The starting design was a 66-residue minibinder, modelled against an OmpA family protein from Vibrio tritonius (possibly a single domain of it). Structures and outcomes were computed rather than measured, with each effect judged by comparing predicted interfaces.

Target: MIKPTLKLALVLTCLGATTSFANTNLSGLQTQKHIQYSSEQYMYNQYEMVKNTFYKFDVSFIKHKEVNIVVPTDYGFKTGKSDLTRPLRDKLKLLSEFLNQYPESYVQIHGNTDNVGNADYNMMLSQSRADAVKEILAINHVNERRIETFAEGEELPRCSNSTSAGRECNRRVEITILLEQPQDF

Starting binder: MAGLSPEEAAAYLALLRLSRAARRGEPYDPADVEIVRRFRPGGRATNPYLRSFQRIYERYRRPFRP

A model of the two together, with the target as the first chain:
């Protein structure tokens, strides 16, 4: 029986690619099948890693396919600035390591403000903060093509702007990890 | 924002509004398109806001051309 010869050929095709030479009997080729079995499981595994690292933040698994991280800007930035705090930079370095283990996912970064101050300034500030987060991920070797940044300014409140707690809730950067490729416009 | 002329800030804001409209599938404001189309940033490639402008502009292939 030439089990080693046959197994070596199958192992090489399994390890090198999804190129099973016989598309009939090798459903056991592991690289293609385990990747294809569940996009949801691929994203859920990222959610678990992220939740454990960002355990003090609002981390959600949304629509069975997206990981959302709510980062309070009072944690990550000084008032009115887009320079990152050291604690946020450290967490983003860890996030980049997770993202590099899951290279098929994409990242959307939405900057948000409360309604205090000039709306145009808040729009520009929200973009600058989203860009600062992207820059840290890119410095830590996340391919920039995976990352999109968006300015929301004060236009998408989650909480009431009439209370201090509600304004704090609105001062946030949202980081979304998903499988959908950045949209061409 | 710090370091932007009024013309640069107006162009940056127009681009941010266009980016949001594109993302939402909404029609572009012709005034914003005109502002971005006519913008001439000079040689200030090291300004982080103008680099951000450039990255965003390059992502959007249609509306910033007449």
């Amino acid at each position: 029986m030439i089990k080693p010869t046959l197994k070596l050929a199958l192992v090489l095709t399994c390890l090198g690619a999804t190129t099973s030479f016989a598309n009939t009997n090798l459903s056991g080729l592991q690289t293609q099948k385990h990747i294809q079995y569940s996009s949801e499981q691929y994203m859920y595994n990222q959610y678990e890693m992220v939740k454990n690292t960002f355990y003090k933040f609002d981390v959600s698994f949304i629509k069975h396919k997206e990981v959302n991280i709510v980062v309070p800007t009072d944690y990550g930035f000084k008032t009115g600035k887009s320079d990152l705090t050291r604690p946020l930079r450290d967490k983003l370095k860890l996030l980049s390591e997770f993202l590099n283990q899951y290279p098929e996912s994409y990242v959307q970064i939405h900057g948000n403000t409360d309604n205090v101050g000039n709306a145009d300034y808040n729009m520009m500030l929200s973009q600058s903060r989203a860009d600062a987060v992207k820059e840290i991920l890119a410095i830590n070797h996340v391919n920039e093509r995976r990352i999109e940044t968006f300015a929301e300014g004060e236009e998408l409140p989650r909480c009431s702007n009439s209370t201090s707690a509600g304004r704090e809730c609105n001062r946030r950067v949202e980081i979304t990890i998903l499988l959908e490729q950045p949209q061409d416009f | 924002m710090a370091g932007l002329s009024p013309e640069e800030a107006a162009a940056y804001l127009a681009l941010l509004r266009l980016s949001r409209a594109a993302r939402r599938g909404e029609p572009y404001d012709p005034a914003d398109v005109e502002i971005v189309r006519r913008f001439r940033p000079g040689g200030r490639a090291t300004n982080p806001y103008l680099r951000s402008f450039q990255r965003i502009y390059e992502r959007y292939r249609r509306p910033f051309r007449p």

The binder's N-terminal loop and first and third helices lay against a target helix running from Asp120 to Lys134. They also reached the strand bearing target Glu148 and Phe150, and loop residues Glu152 and Phe185. Each mutant was made from, and compared with, the best design so far, called the parent. All substitutions were in the binder.

## Mutant 1: Met1Ile and Leu13Lys

Met1, in the N-terminal loop, lay against target Tyr121 and Met124, while Leu13, in the first helix, touched target Asp120, Met123 and Met124. Together the substitutions were predicted to be very harmful, and no reliable binding arrangement emerged. A long, charged lysine may have suited the methionines poorly, but either change could have been responsible.

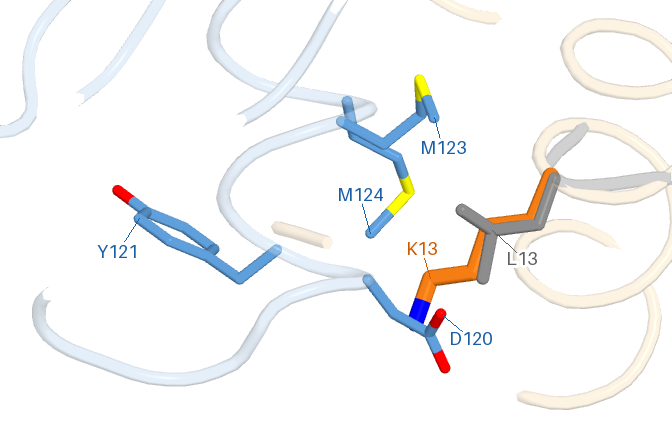
Leu13Lys beside target Asp120, Tyr121, Met123 and Met124, with the old side chain gray, the new one orange and the target's residues blue. Dashes in these pictures mark polar contacts in a single prediction; the text follows the consensus of the predictions, so the two can differ.

## Mutant 2: Arg20Leu

Arg20, in the first helix, only grazed target Met123, Ala151, Glu152 and Glu155. The mutant was expected to be a much weaker binder and could not be placed with confidence. Leucine may have fitted badly beside the glutamates because it offers neither charge nor hydrogen bonding.

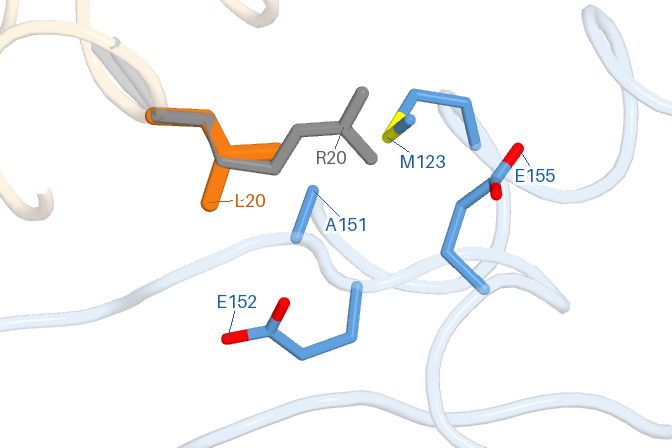
Arg20Leu near target Met123, Ala151, Glu152 and Glu155.

## Mutant 3: Arg20Ala and Arg61Glu

Arg20 was shortened at the same acidic patch, and the charge was reversed at Arg61, a third-helix residue without a lasting target contact. The pair was predicted to be very harmful, leaving the docking uncertain. Loss of a long, polar side chain at position 20 would fit the leucine result, though Glu61 may have contributed.

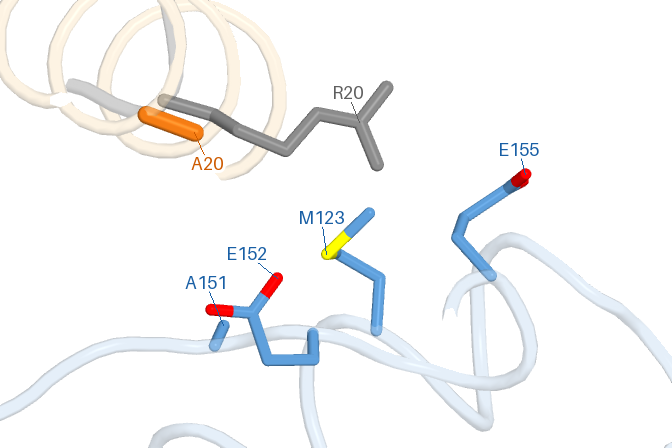
Arg20Ala with target Met123, Ala151, Glu152 and Glu155.

## Mutant 4: Tyr49Asn

Tyr49, in the third helix, brushed target Ser128. A much weaker binder was expected with asparagine, and no dependable complex was modelled. So light a contact did not explain the loss, although the ring may have supported the binder's own fold.

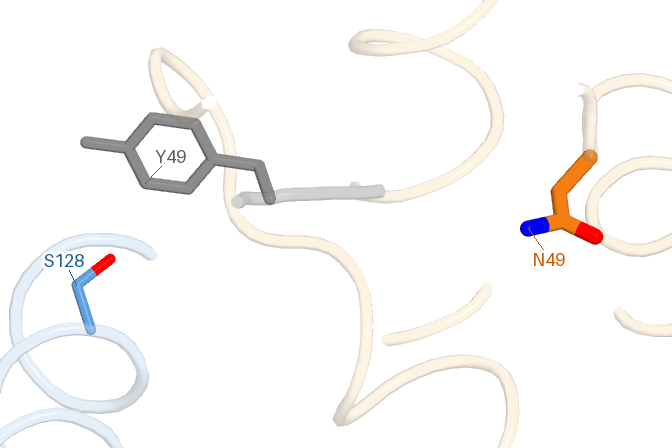
Tyr49Asn next to target Ser128.

## Mutant 5: Leu4Tyr

Leu4, in the N-terminal loop, made glancing contact with target Met124. Tyrosine was predicted to be very harmful. The mutant's placement was unreliable, but the larger ring may have disturbed the loop beside that methionine.

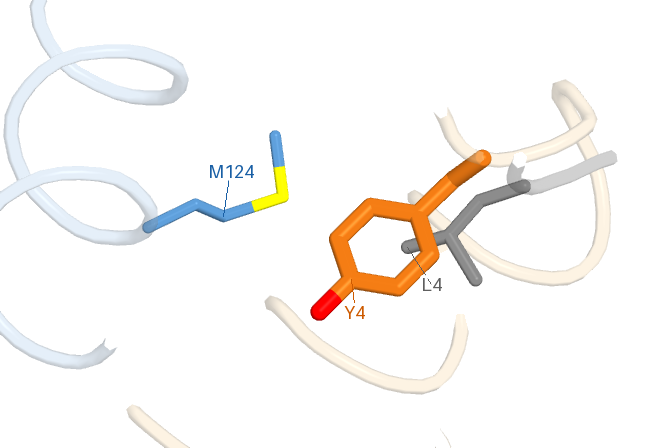
Leu4Tyr beside target Met124.

## Mutant 6: Met1Gly and Leu13Arg

Met1 and Leu13 both rested on the patch around target Met124. This double mutant was expected to be a far weaker binder, with no clear position on the target. Glycine removed a hydrophobic side chain and arginine added length and charge, so either could have spoiled the packing.

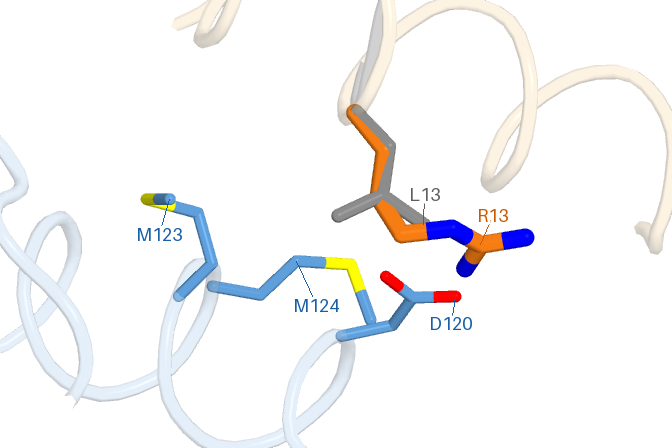
Leu13Arg facing target Asp120, Met123 and Met124.

## Mutant 7: Arg23Lys

Arg23, in the first helix, leaned on target Phe150 and formed a salt bridge with target Glu152. Lysine was predicted to be harmful, and the complex became uncertain. Since the charge was retained, arginine's flat guanidinium group probably mattered, as it can both lie against a ring and donate several hydrogen bonds.

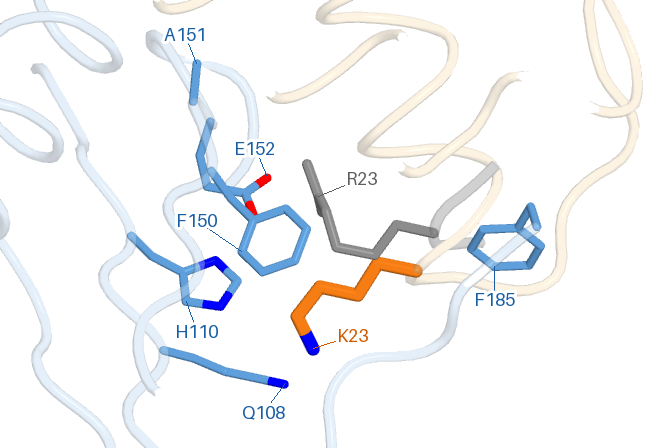
Arg23Lys among target His110, Phe150, Glu152 and Phe185.

## Mutant 8: Met1Phe and Arg61Ala

Met1 covered target Tyr121 and Met124, whereas Arg61 had no regular partner on the target. The pair was predicted to be harmless, ranking about level with the parent, which was retained. Phe1 kept methionine's contacts and reached target Leu125, while Ala61 stayed clear. The hydrophobic patch apparently had room for a ring.

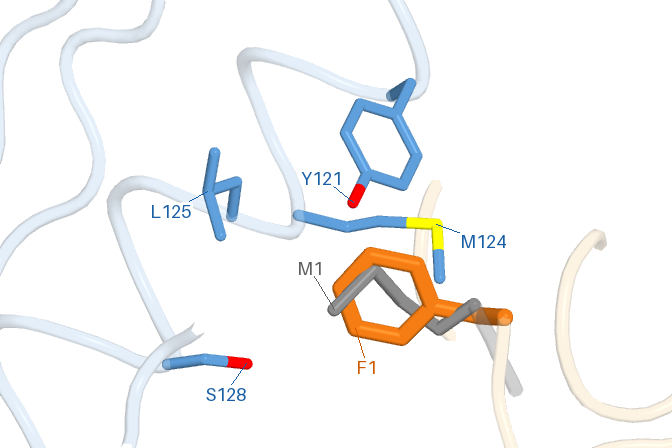
Met1Phe with target Tyr121, Met124, Leu125 and Ser128.

## Mutant 9: Arg23Gln

Here the arginine lying against target Phe150 and Glu152 became a neutral amide. The result was expected to be a much weaker binder, and it lacked a trustworthy placement. Glutamine lost the charge as well as the guanidinium shape, perhaps explaining why it fared worse than lysine.

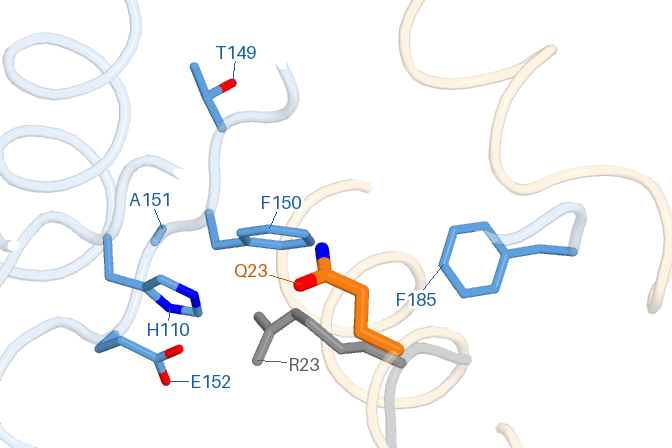
Arg23Gln near target His110, Phe150, Glu152 and Phe185.

## Mutant 10: Ser52Asn

Ser52, in the third helix, hydrogen-bonded to target Asp131. The substitution was predicted to be harmful and left the binding mode unresolved. Asparagine can also donate hydrogen bonds, but it may have been too large for the space between the helices.

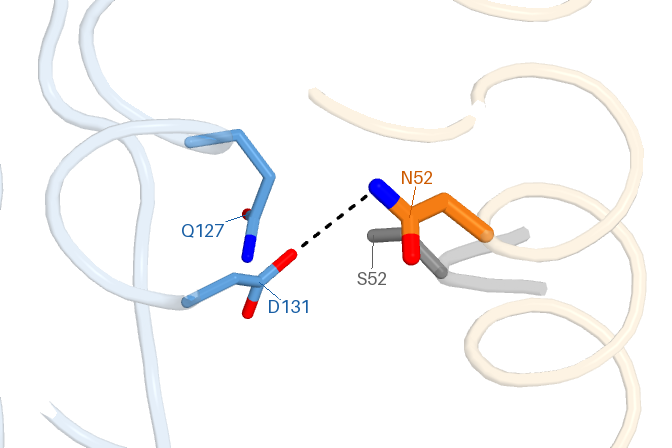
Ser52Asn opposite target Gln127 and Asp131.

## Mutant 11: Leu4Gly and Leu13Phe

Leu4 skimmed target Met124, and Leu13 pressed against target Asp120, Met123 and Met124. The combination was predicted to be very harmful, yielding no convincing complex. Phenylalanine may have crowded the target helix, or glycine may have loosened the binder's loop.

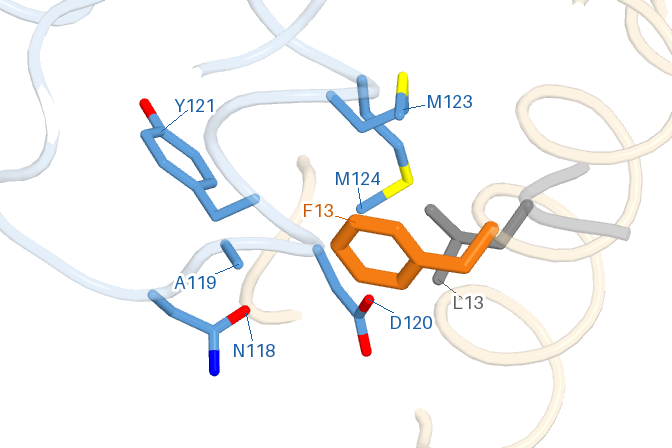
Leu13Phe beside target Asp120, Tyr121, Met123 and Met124.

## Mutant 12: Arg20Tyr

Arg20 sat at the fringe of target Met123, Ala151, Glu152 and Glu155. Tyrosine was predicted to be harmless but brought no clear gain, so the parent stayed. The ring settled against Glu155. Positive charge therefore seemed dispensable, and reach with a polar tip may have been what leucine and alanine lacked.

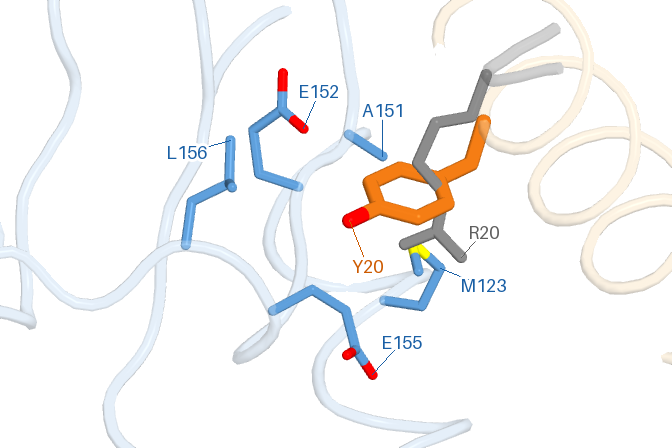
Arg20Tyr with target Met123, Glu152, Glu155 and Leu156.

## Mutant 13: Arg65Leu

Arg65, in the C-terminal loop, made no consistent contact with the target. The mutant was expected to be a stronger binder and became the parent.

Leu65 also stayed off the target, so any benefit was presumably indirect. Binder Arg20 gained a salt bridge to target Glu155, binder Tyr60 a hydrogen bond to target Glu148, and binder Pro63 a contact with target Phe185. Meanwhile, binder Arg23 lost its salt bridge to target Glu152, and binder Arg59 its packing against Glu148.

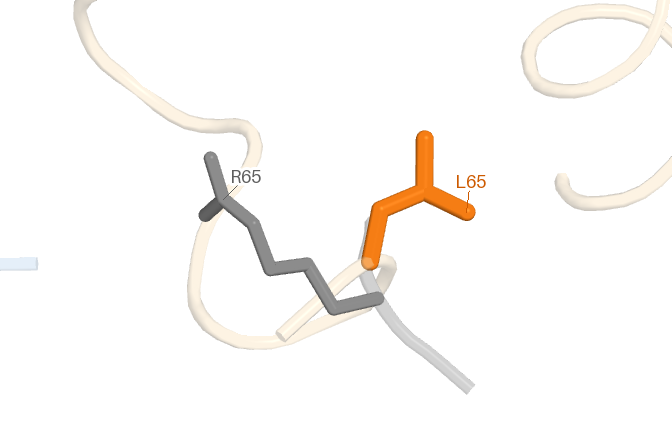
Arg65Leu, with no target residue close enough to draw.

## Mutant 14: Leu16Phe

In the starting design, Leu16 of the first helix had nestled against target Met123, Met124 and Gln127. Phenylalanine, added to the Leu65 parent, was predicted to be very harmful. No secure arrangement was found, suggesting that this central site could not accommodate a rigid ring.

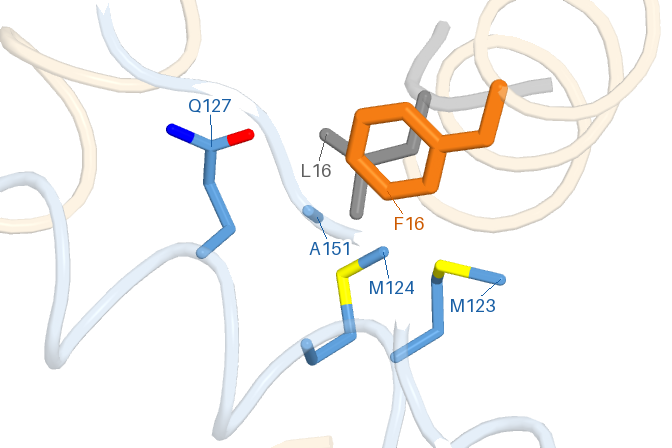
Leu16Phe among target Met123, Met124, Gln127 and Ala151.

## Mutant 15: Ser52Lys

Lysine replaced the serine that had hydrogen-bonded to target Asp131. A far weaker binder was expected, and its position was poorly defined. Although lysine could in principle pair with aspartate, this result and the asparagine one both suggested a cramped site.

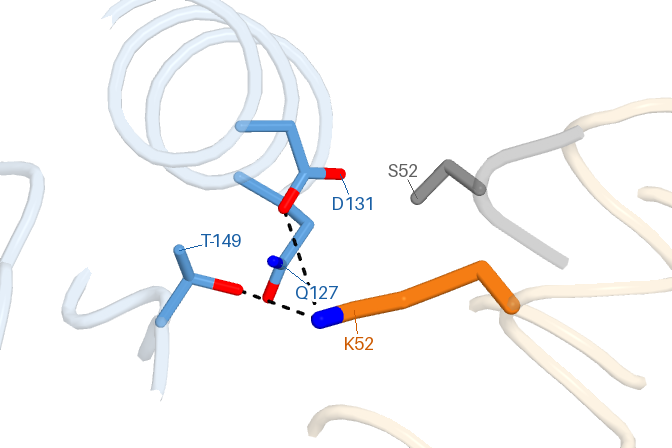
Ser52Lys near target Gln127, Asp131 and Thr149.

## Mutant 16: Leu13Ala

Leu13 lay across target Asp120, Met123 and Met124. Alanine was predicted to be helpful and was carried forward alongside Leu65.

Ala13 touched only Asp120, but binder Leu16 now reached target Ala151, and binder Arg17 formed a salt bridge with Asp120. Binder Arg20 switched from target Glu155 to Glu152, while binder Tyr49 lost its contact with target Ser128 and binder Tyr60 its hydrogen bond to target Glu148. The small side chain probably let the first helix seat better, consistent with the poor showing of mutants carrying lysine, arginine or phenylalanine here.

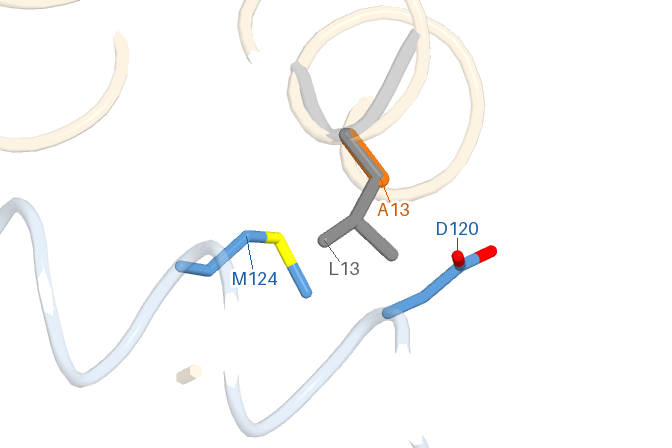
Leu13Ala beside target Asp120 and Met124.

## Mutant 17: Met1Phe and Pro63Ala

In this parent, Met1 touched target Tyr121, Met124 and Leu125, and Pro63, at the end of the third helix, met target Phe185. The mutant was expected to be a stronger binder, and both substitutions were kept.

Phe1 extended the packing to target Ser128. Ala63 no longer held Phe185, but binder Arg23 now lay against it. Broader coverage by Phe1 may have helped, yet it had brought no gain when paired with Arg61Ala, so neither substitution could be credited alone.

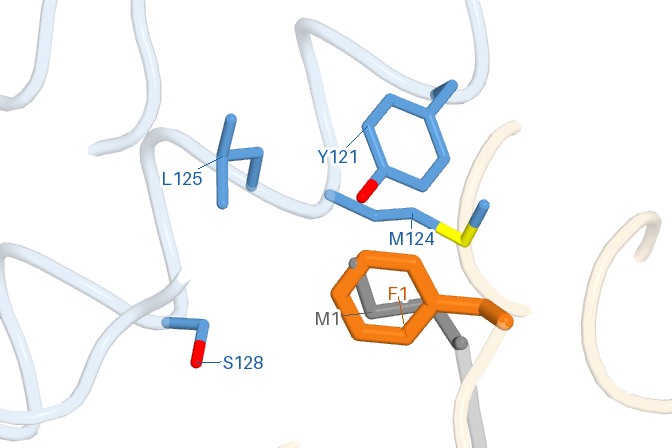
Met1Phe against target Tyr121, Met124, Leu125 and Ser128.

## The best design

The best design combined Met1Phe, Leu13Ala, Pro63Ala and Arg65Leu. Its interface was modelled with confidence, and it was expected to be a much stronger binder than the starting design.

Final binder: FAGLSPEEAAAYAALLRLSRAARRGEPYDPADVEIVRRFRPGGRATNPYLRSFQRIYERYRRAFLP

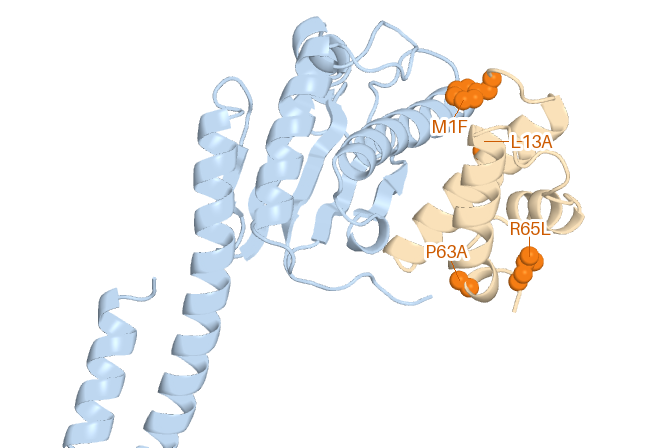
The final complex, with the target pale blue, the binder pale orange and side chains that differ from the start as orange spheres.

## What the predictions favored

The predictions favored hydrophobic cover around target Met124, supplied by binder Phe1 (or methionine), Ala9, Tyr12 and Leu16. Size mattered nearby, with alanine preferred at binder position 13, leucine over phenylalanine at 16, and a small serine at 52 facing target Asp131.

Around this core, binder arginines 17, 55 and 59 paired with target Asp120, Asp131 and Glu148, respectively, although those positions were never varied. Near target Glu152 and Glu155, the predictions favored arginine specifically at binder position 23 and a long, polar-tipped arginine or tyrosine at 20. Binder Ala22, Arg23, Arg59 and Tyr60 covered target Phe185.

The changes to avoid were added bulk at binder positions 16 and 52 and probably 13, loss of the polar tip at 20, and replacement of Arg23. Leu4 and Tyr49 also seemed worth keeping, since light contact with the target did not make a residue safe to change.